The starting design was a 91-residue minibinder that laid its first and fourth helices against a mostly helical stretch of an anaphase-promoting complex subunit from Pentapetalae. The structures and binding effects described here, however plausible, were all computed and never measured.

Target sequence: MVLEPLRQASEELELLEYNELAAEAFYLMAIVYDKLGQLDEREEAASSFRKHITAFENPEDMDASVYGML

Starting design: SLLRNLFYSAIESAEMISGEDFSDLEDYVDEQMSKLTKKNMVKLVDKTADKVVDSIKKRIDPDNKNKDIVILLVEKFLEIIKKAAVIEANS

Computed backbone of the complex, before any changes:
Amino acid sequence: MVLEPLRQASEELELLEYNELAAEAFYLMAIVYDKLGQLDEREEAASSFRKHITAFENPEDMDASVYGML
Amino acid sequence: SLLRNLFYSAIESAEMISGEDFSDLEDYVDEQMSKLTKKNMVKLVDKTADKVVDSIKKRIDPDNKNKDIVILLVEKFLEIIKKAAVIEANS
Repeated sequence: MVLEPLRQASEELELLEYNELAAEAFYLMAIVYDKLGQLDEREEAASSFRKHITAFENPEDMDASVYGML
Repeated sequence: SLLRNLFYSAIESAEMISGEDFSDLEDYVDEQMSKLTKKNMVKLVDKTADKVVDSIKKRIDPDNKNKDIVILLVEKFLEIIKKAAVIEANS
């Protein structure tokens, strides 16, 4: 499956509670799927990205315009 | 392993988006990861990441319409890899 190593790595980062790195990995995954035209997979990755960003607690401390582009 | 999978992700993303073949870089990553220890982890990952990005930059067709986004994505993947290496070295 396309990007299976990235999915495995992102899940491992999630299990280790490295939420910032996991969010970055899902963000990149969404960009890759977007460039490949795989829009369902992009939305799934974007949802996972948003989940991990929320786990950072205070979203005001982040550049919301960058994350909102997903 | 986490680090190997992240390297594969960068390389496979570059291949799928550019349509160009970089599969020899996966073999290079496998060889470097077989030498990995906690003592050398940060330096070896840094060296491996630099080689991967430099190889893609040199080999990607300059007329490829996705050249700039591929290079940006690979650089972003490798930033994640370097951060992960620091965490793994200290675990």

Helix 1 ran from the target's Ala9, Glu12 and Leu13, met by binder Leu2, to its Val2, Leu3 and Leu36, met by binder Met16. On helix 4, binder Phe77 rested against the target's Leu6, Leu28 and Val32, while binder Lys83 formed a salt bridge with target Glu24.

Owing to K76D, the first step, the complex was predicted to weaken. Binder Lys76 had lain against target Leu28, and aspartate kept that contact. A short, charged side chain may suit a leucine less well than lysine's long hydrocarbon stem. Binder Glu88 also came close to the like-charged target Glu12.

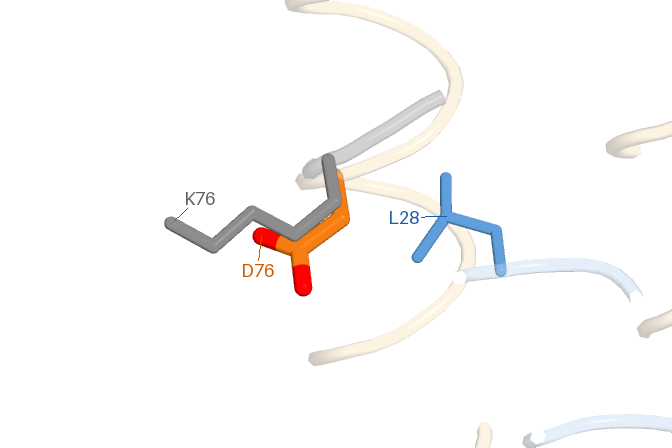
K76D beside target Leu28, with the old side chain in gray, the new one in orange and the target's residues in blue. In every panel, a dashed line is a polar contact in that particular model; the description keeps to bonds found in a majority of the models.

The next step evaluated I80R, and the result was a far looser predicted binder than the current lead, still the starting design. Binder Ile80 had packed against target Glu24 and Leu28, but with arginine no reliable binding mode emerged. Its long, charged side chain was probably hard to accommodate there, despite the nearby glutamate.

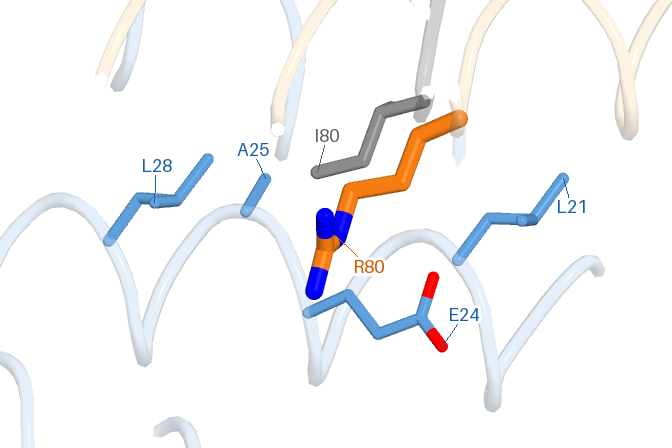
I80R with target Leu21, Glu24, Ala25 and Leu28.

Put simply, I80N made the binder stick far less tightly in the prediction. Again the model could not place the binder with confidence. Asparagine is close to isoleucine in size but polar, which suggested that the site needed a hydrophobic side chain.

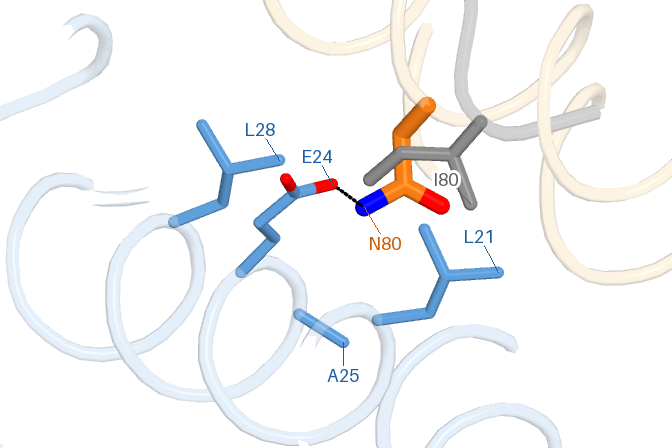
I80N among target Leu21, Glu24, Ala25 and Leu28.

S9A was flagged as a predicted affinity gain and became the current lead. Binder Ser9 had hydrogen-bonded to the backbone of target Leu6, whereas alanine kept only the packing against that residue. Alanine favors helices and has no hydroxyl to bury, which may have outweighed the lost bond. Elsewhere, binder Ile80 reached target Ala25, and binder Glu88 gained a hydrogen bond to target Tyr18.

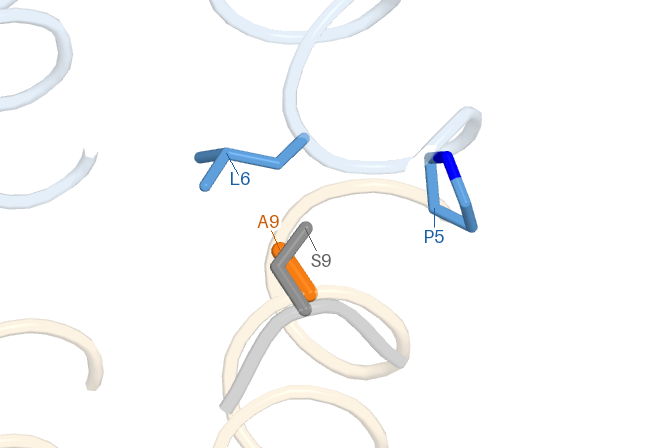
S9A next to target Pro5 and Leu6.

With L6M, the binder was expected to bind much worse. Binder Leu6 had packed against target Ala9, but methionine only grazed that residue and target Leu13. Binder Asn5 and Ile80 lost their contacts with target Ala9 and Ala25, respectively, although binder Asn66 gained a hydrogen bond to target Lys35. In this setting, the more flexible side chain seemed to seat the helices less well.

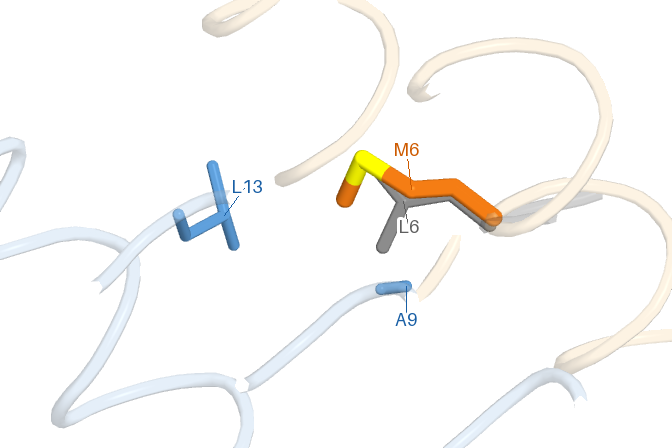
L6M facing target Ala9 and Leu13.

M16Q, I69V and K76S were logged together, and predicted affinity was about maintained. Binder Gln16 touched target Val2 and Leu36, where methionine had touched Met1, Leu3 and Leu36. The smaller Val69 and Ser76 still met target Lys35 and Leu28, respectively. These positions appeared to have some latitude, though opposing effects could have cancelled. None of the mutations was kept.

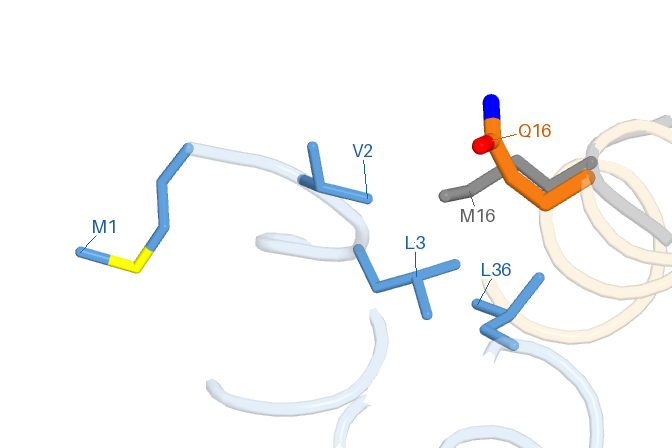
M16Q with target Met1, Val2, Leu3 and Leu36.

Owing to A9S and E20M, the modelled complex weakened. Binder Ser9 regained its hydrogen bond to the backbone of target Leu6, while binder Glu88 lost its bond to target Tyr18. Binder position 20, in a loop, made no lasting contact as either residue. The result agreed with the earlier preference for alanine, though a cost from E20M could not be excluded.

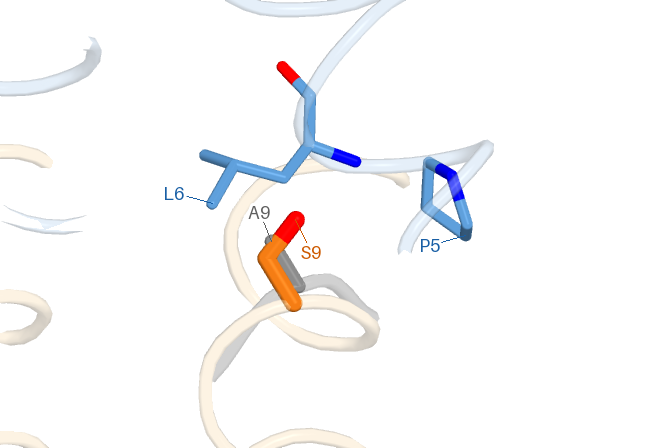
A9S beside target Pro5 and Leu6.

Next under evaluation were I69W, F77M and K83F, which gave a far looser predicted binder with no dependable placement. In the current lead, binder Ile69 met target Lys35, Phe77 covered target Leu6, Leu28 and Val32, and Lys83 paired with target Glu24. The step added bulk, removed an aromatic ring from a hydrophobic patch and eliminated a charge pair, and any of these might have been responsible.

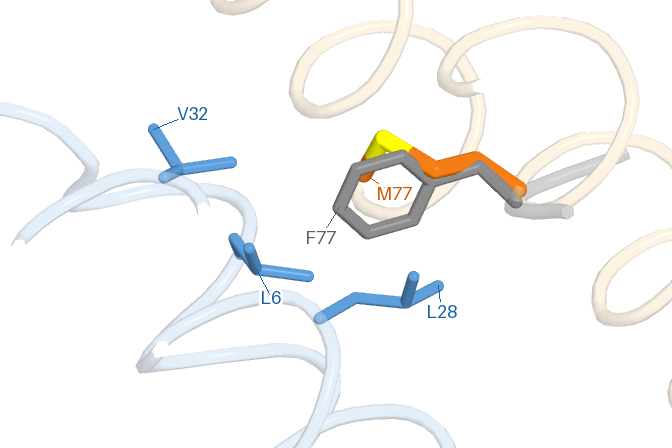
F77M with target Leu6, Leu28 and Val32.

In short, S13A, V53A and K76S made the binder stick much less tightly in the model. Binder Ala13 and Ser76 kept their respective contacts with target Val32 and Leu28, so the local packing explained little, although binder Glu88 lost its bond to target Tyr18. Binder Val53 lay on helix 3, without a regular target contact, and shortening it may have loosened the binder's own fold.

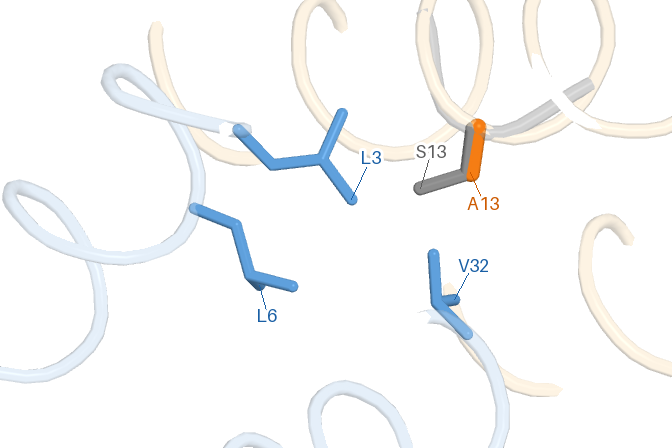
S13A near target Leu3, Leu6 and Val32.

M16E with I87A drew a flag for a large predicted affinity gain, and both mutations passed into the current lead. Binder Glu16 traded methionine's packing for a hydrogen bond to the backbone of target Leu3, where an exposed amide near the chain's start could suit a carboxylate. Binder Ala87 still touched target Tyr18, and its smaller size may have allowed a closer approach. Helix 1 also changed partners: Leu2 left target Ala9 and gained target Leu16 and Tyr18, while Asn5 hydrogen-bonded to target Glu12. Neither mutation was tested alone.

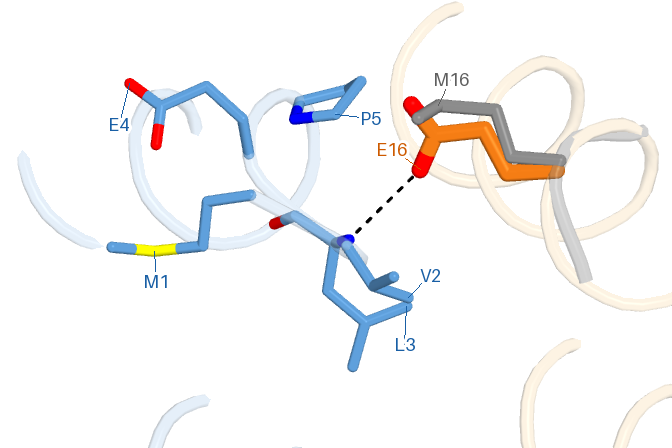
M16E with target Met1, Val2, Leu3, Glu4 and Pro5, the old binder laid onto the new pose.

When E16R was made, the binder was predicted to bind far worse. Arginine lay against target Leu36 and gave up the bond to the backbone of target Leu3. Binder Leu2 left target Leu16 and returned to target Ala9, partly undoing the previous rearrangement. This suggested that glutamate helped hold the new arrangement in a way that a long, positive side chain could not.

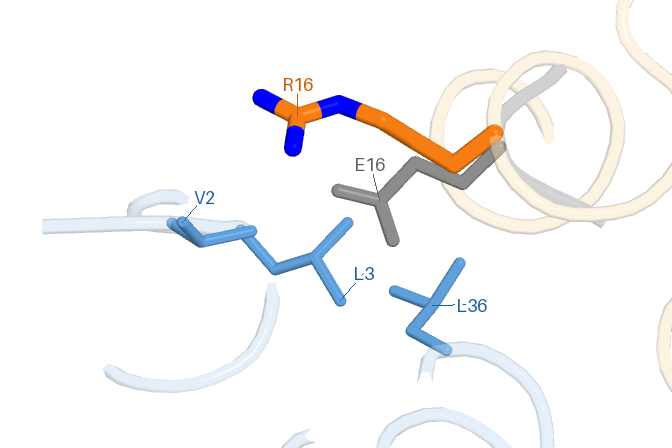
E16R with target Val2, Leu3 and Leu36, the old binder laid onto the new pose.

The step logged as I80M worsened predicted affinity. In the current lead, binder Ile80 packed against target Leu21, Glu24 and Ala25, and methionine kept only the latter two. Binder Leu73 also lost target Leu6. Hydrophobicity alone was apparently not enough, and isoleucine's compact, branched shape probably mattered too.

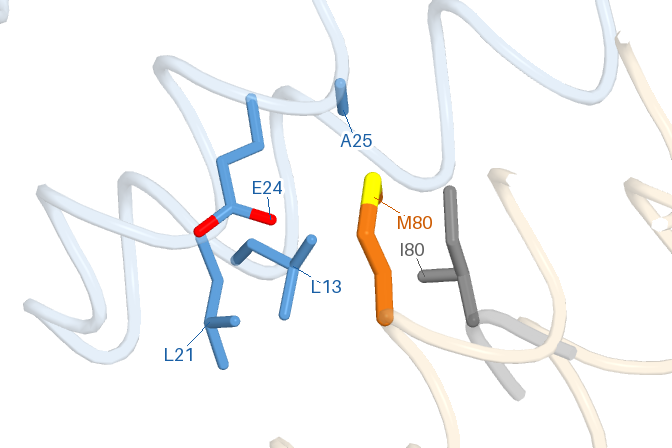
I80M among target Leu13, Leu21, Glu24 and Ala25.

Owing to L2M and I80F, the complex was computed to weaken greatly, and no trustworthy pose was found. Binder Leu2 had been nestled among target Glu12, Leu13, Leu16 and Tyr18, and Ile80 against the neighboring target helix. A flexible chain at the first site or a bulky ring at the second could have spoiled the fit.

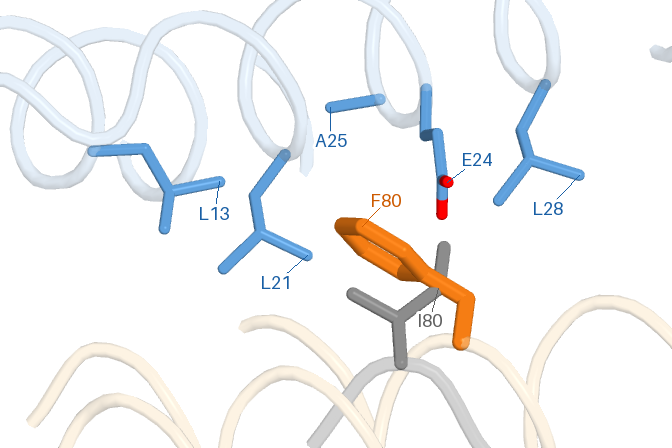
I80F with target Leu13, Leu21, Glu24, Ala25 and Leu28.

The combination evaluated next was S1K, N66V and F77Y, a much looser predicted binder than the current lead. Binder position 1 still had no stable contact, and position 66 still only brushed target Leu36. Binder Tyr77 kept phenylalanine's contacts with target Leu6 and Leu28, while binder Leu2 lost target Glu12. Placing a hydroxyl among leucines was a plausible cost, but it was not isolated.

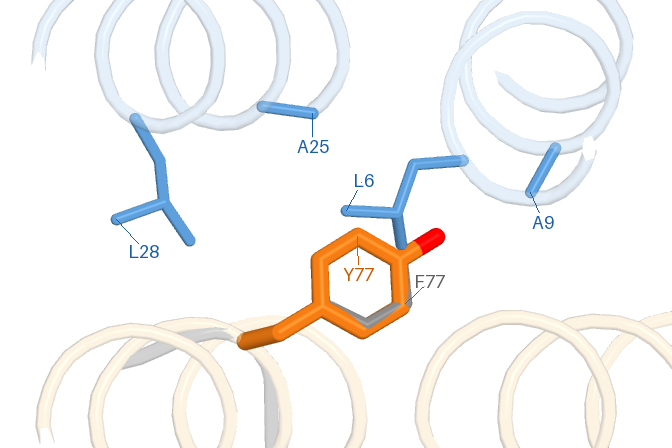
F77Y with target Leu6, Ala9, Ala25 and Leu28.

Put simply, Y8H left the binder sticking about as before in the prediction. Binder Tyr8 had lost its contact with target Pro5 when M16E and I87A came in, and histidine made no steady contact either. The current lead was unchanged.

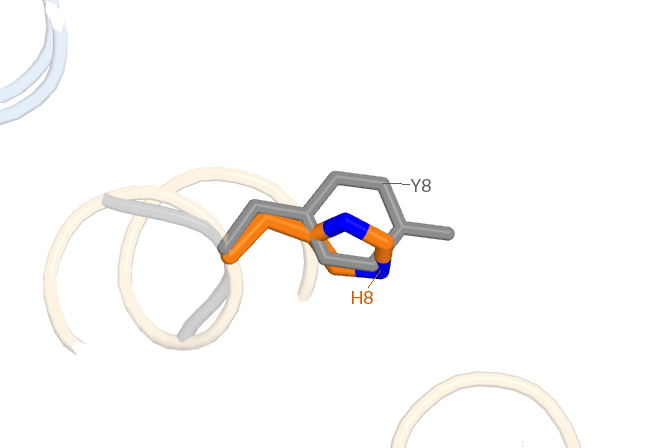
Y8H, with no target residue close enough to be drawn.

I80F with E88R was flagged as a large predicted affinity loss. Binder Phe80 kept isoleucine's partners and added target Leu28, but Arg88 gave up glutamate's hold on target Tyr18 and merely skimmed target Leu16. The pose shifted, pulling binder Leu2 off target Leu16 and Tyr18 and breaking the bond from binder Asn5 to target Glu12. The larger ring may have displaced the binder, though arginine could have contributed.

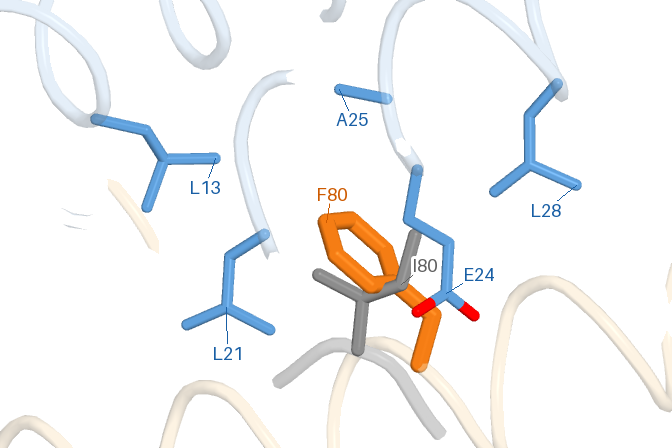
I80F among target Leu13, Leu21, Glu24, Ala25 and Leu28.

With L6M, E12Q and L78M, the binder was expected to bind better, and all three mutations were carried into the current lead. Binder Met6 kept target Leu13 but lost target Ala9, binder Gln12 stayed on target Pro5, and binder position 78 still had no steady contact. These contacts did not explain the gain. L6M alone had been very costly earlier, so either the rearranged interface accommodated it or the accompanying mutations compensated.

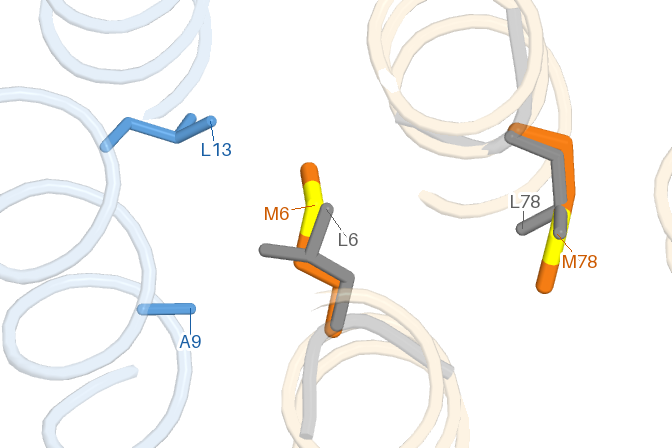
L6M and L78M, with target Ala9 and Leu13.

L2F, A9N and F77M were logged as one step, and predicted affinity worsened sharply. Binder Phe2 lost leucine's contact with target Leu13. Binder Asn9 hydrogen-bonded to the backbone of target Pro5 but no longer packed against target Leu6, while Met77 kept target Leu6 and Leu28. Binder Asn5 also lost its bond to target Glu12. Larger residues on helix 1 may have disturbed its seating, but the blame could not be divided.

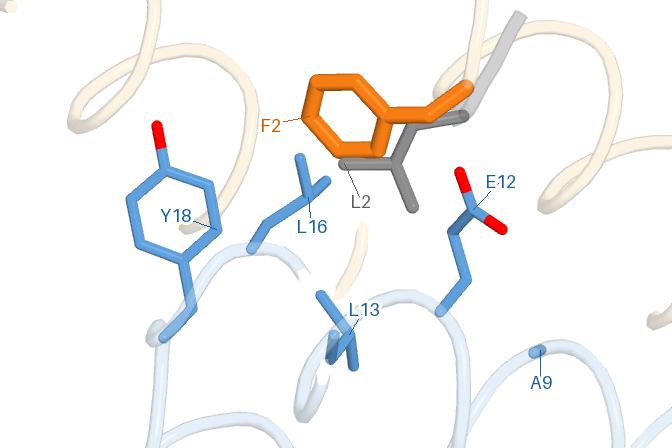
L2F with target Ala9, Glu12, Leu13, Leu16 and Tyr18.

With E88M, the modelled complex stayed about as strong as before, and the mutation was not adopted. Binder Met88 packed against target Tyr18 without glutamate's hydrogen bond. That bond had come and gone with earlier gains and losses, yet it appeared dispensable when the packing remained.

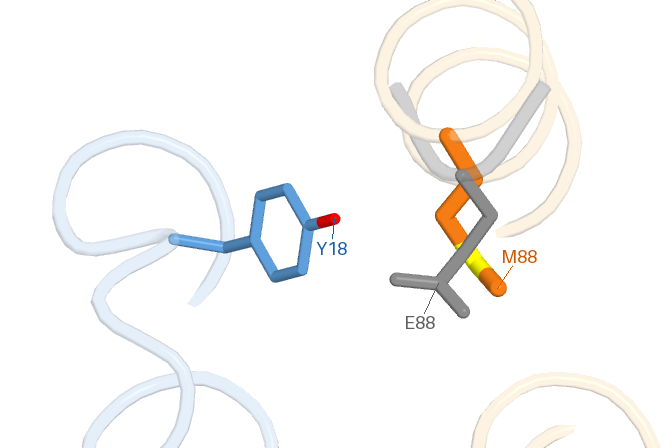
E88M beside target Tyr18.

The best design overall carried L6M, S9A, E12Q, M16E, L78M and I87A. It was predicted to bind far better than the start, with a confidently modelled interface.

Final design: SLLRNMFYAAIQSAEEISGEDFSDLEDYVDEQMSKLTKKNMVKLVDKTADKVVDSIKKRIDPDNKNKDIVILLVEKFMEIIKKAAVAEANS

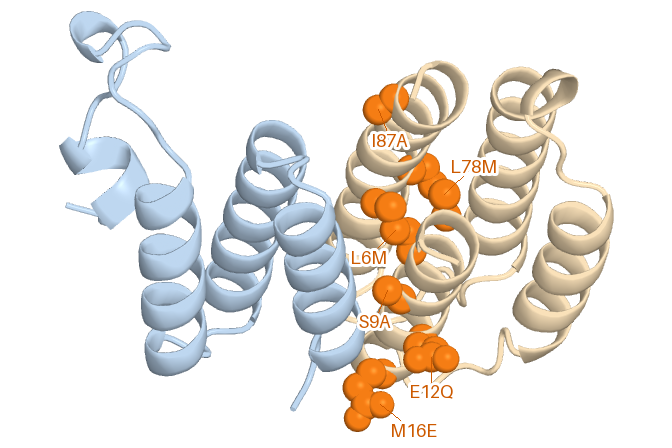
The whole final complex, with the target in pale blue, the binder in pale orange and the side chains that differ from the start as orange spheres.

For this target, the predictions favored closely fitted hydrophobic side chains. The clearest case was binder Ile80 against target Leu21, Glu24 and Ala25, where every replacement tried fared worse. Binder Ala9 was preferred to serine beside target Pro5 and Leu6. Binder Leu2 near target Leu13, Leu16 and Tyr18, and Phe77 on target Leu6 and Leu28, also looked worth keeping, though both were changed only in combinations.

Around that core, the predictions favored glutamate at binder position 16, by the start of the target chain, together with a small Ala87 at target Tyr18. Glu16 ended up packed against target Val2, so its earlier backbone bond may not have been essential. The best design also retained binder Asn5's hydrogen bond to target Glu12 and Lys83's salt bridge to target Glu24. Binder positions 8 and 88 offered some freedom, while the value of Met6 depended on context. The choices to avoid, on these predictions, were polar or bulky residues at binder position 80, arginine at 16 and aspartate at 76.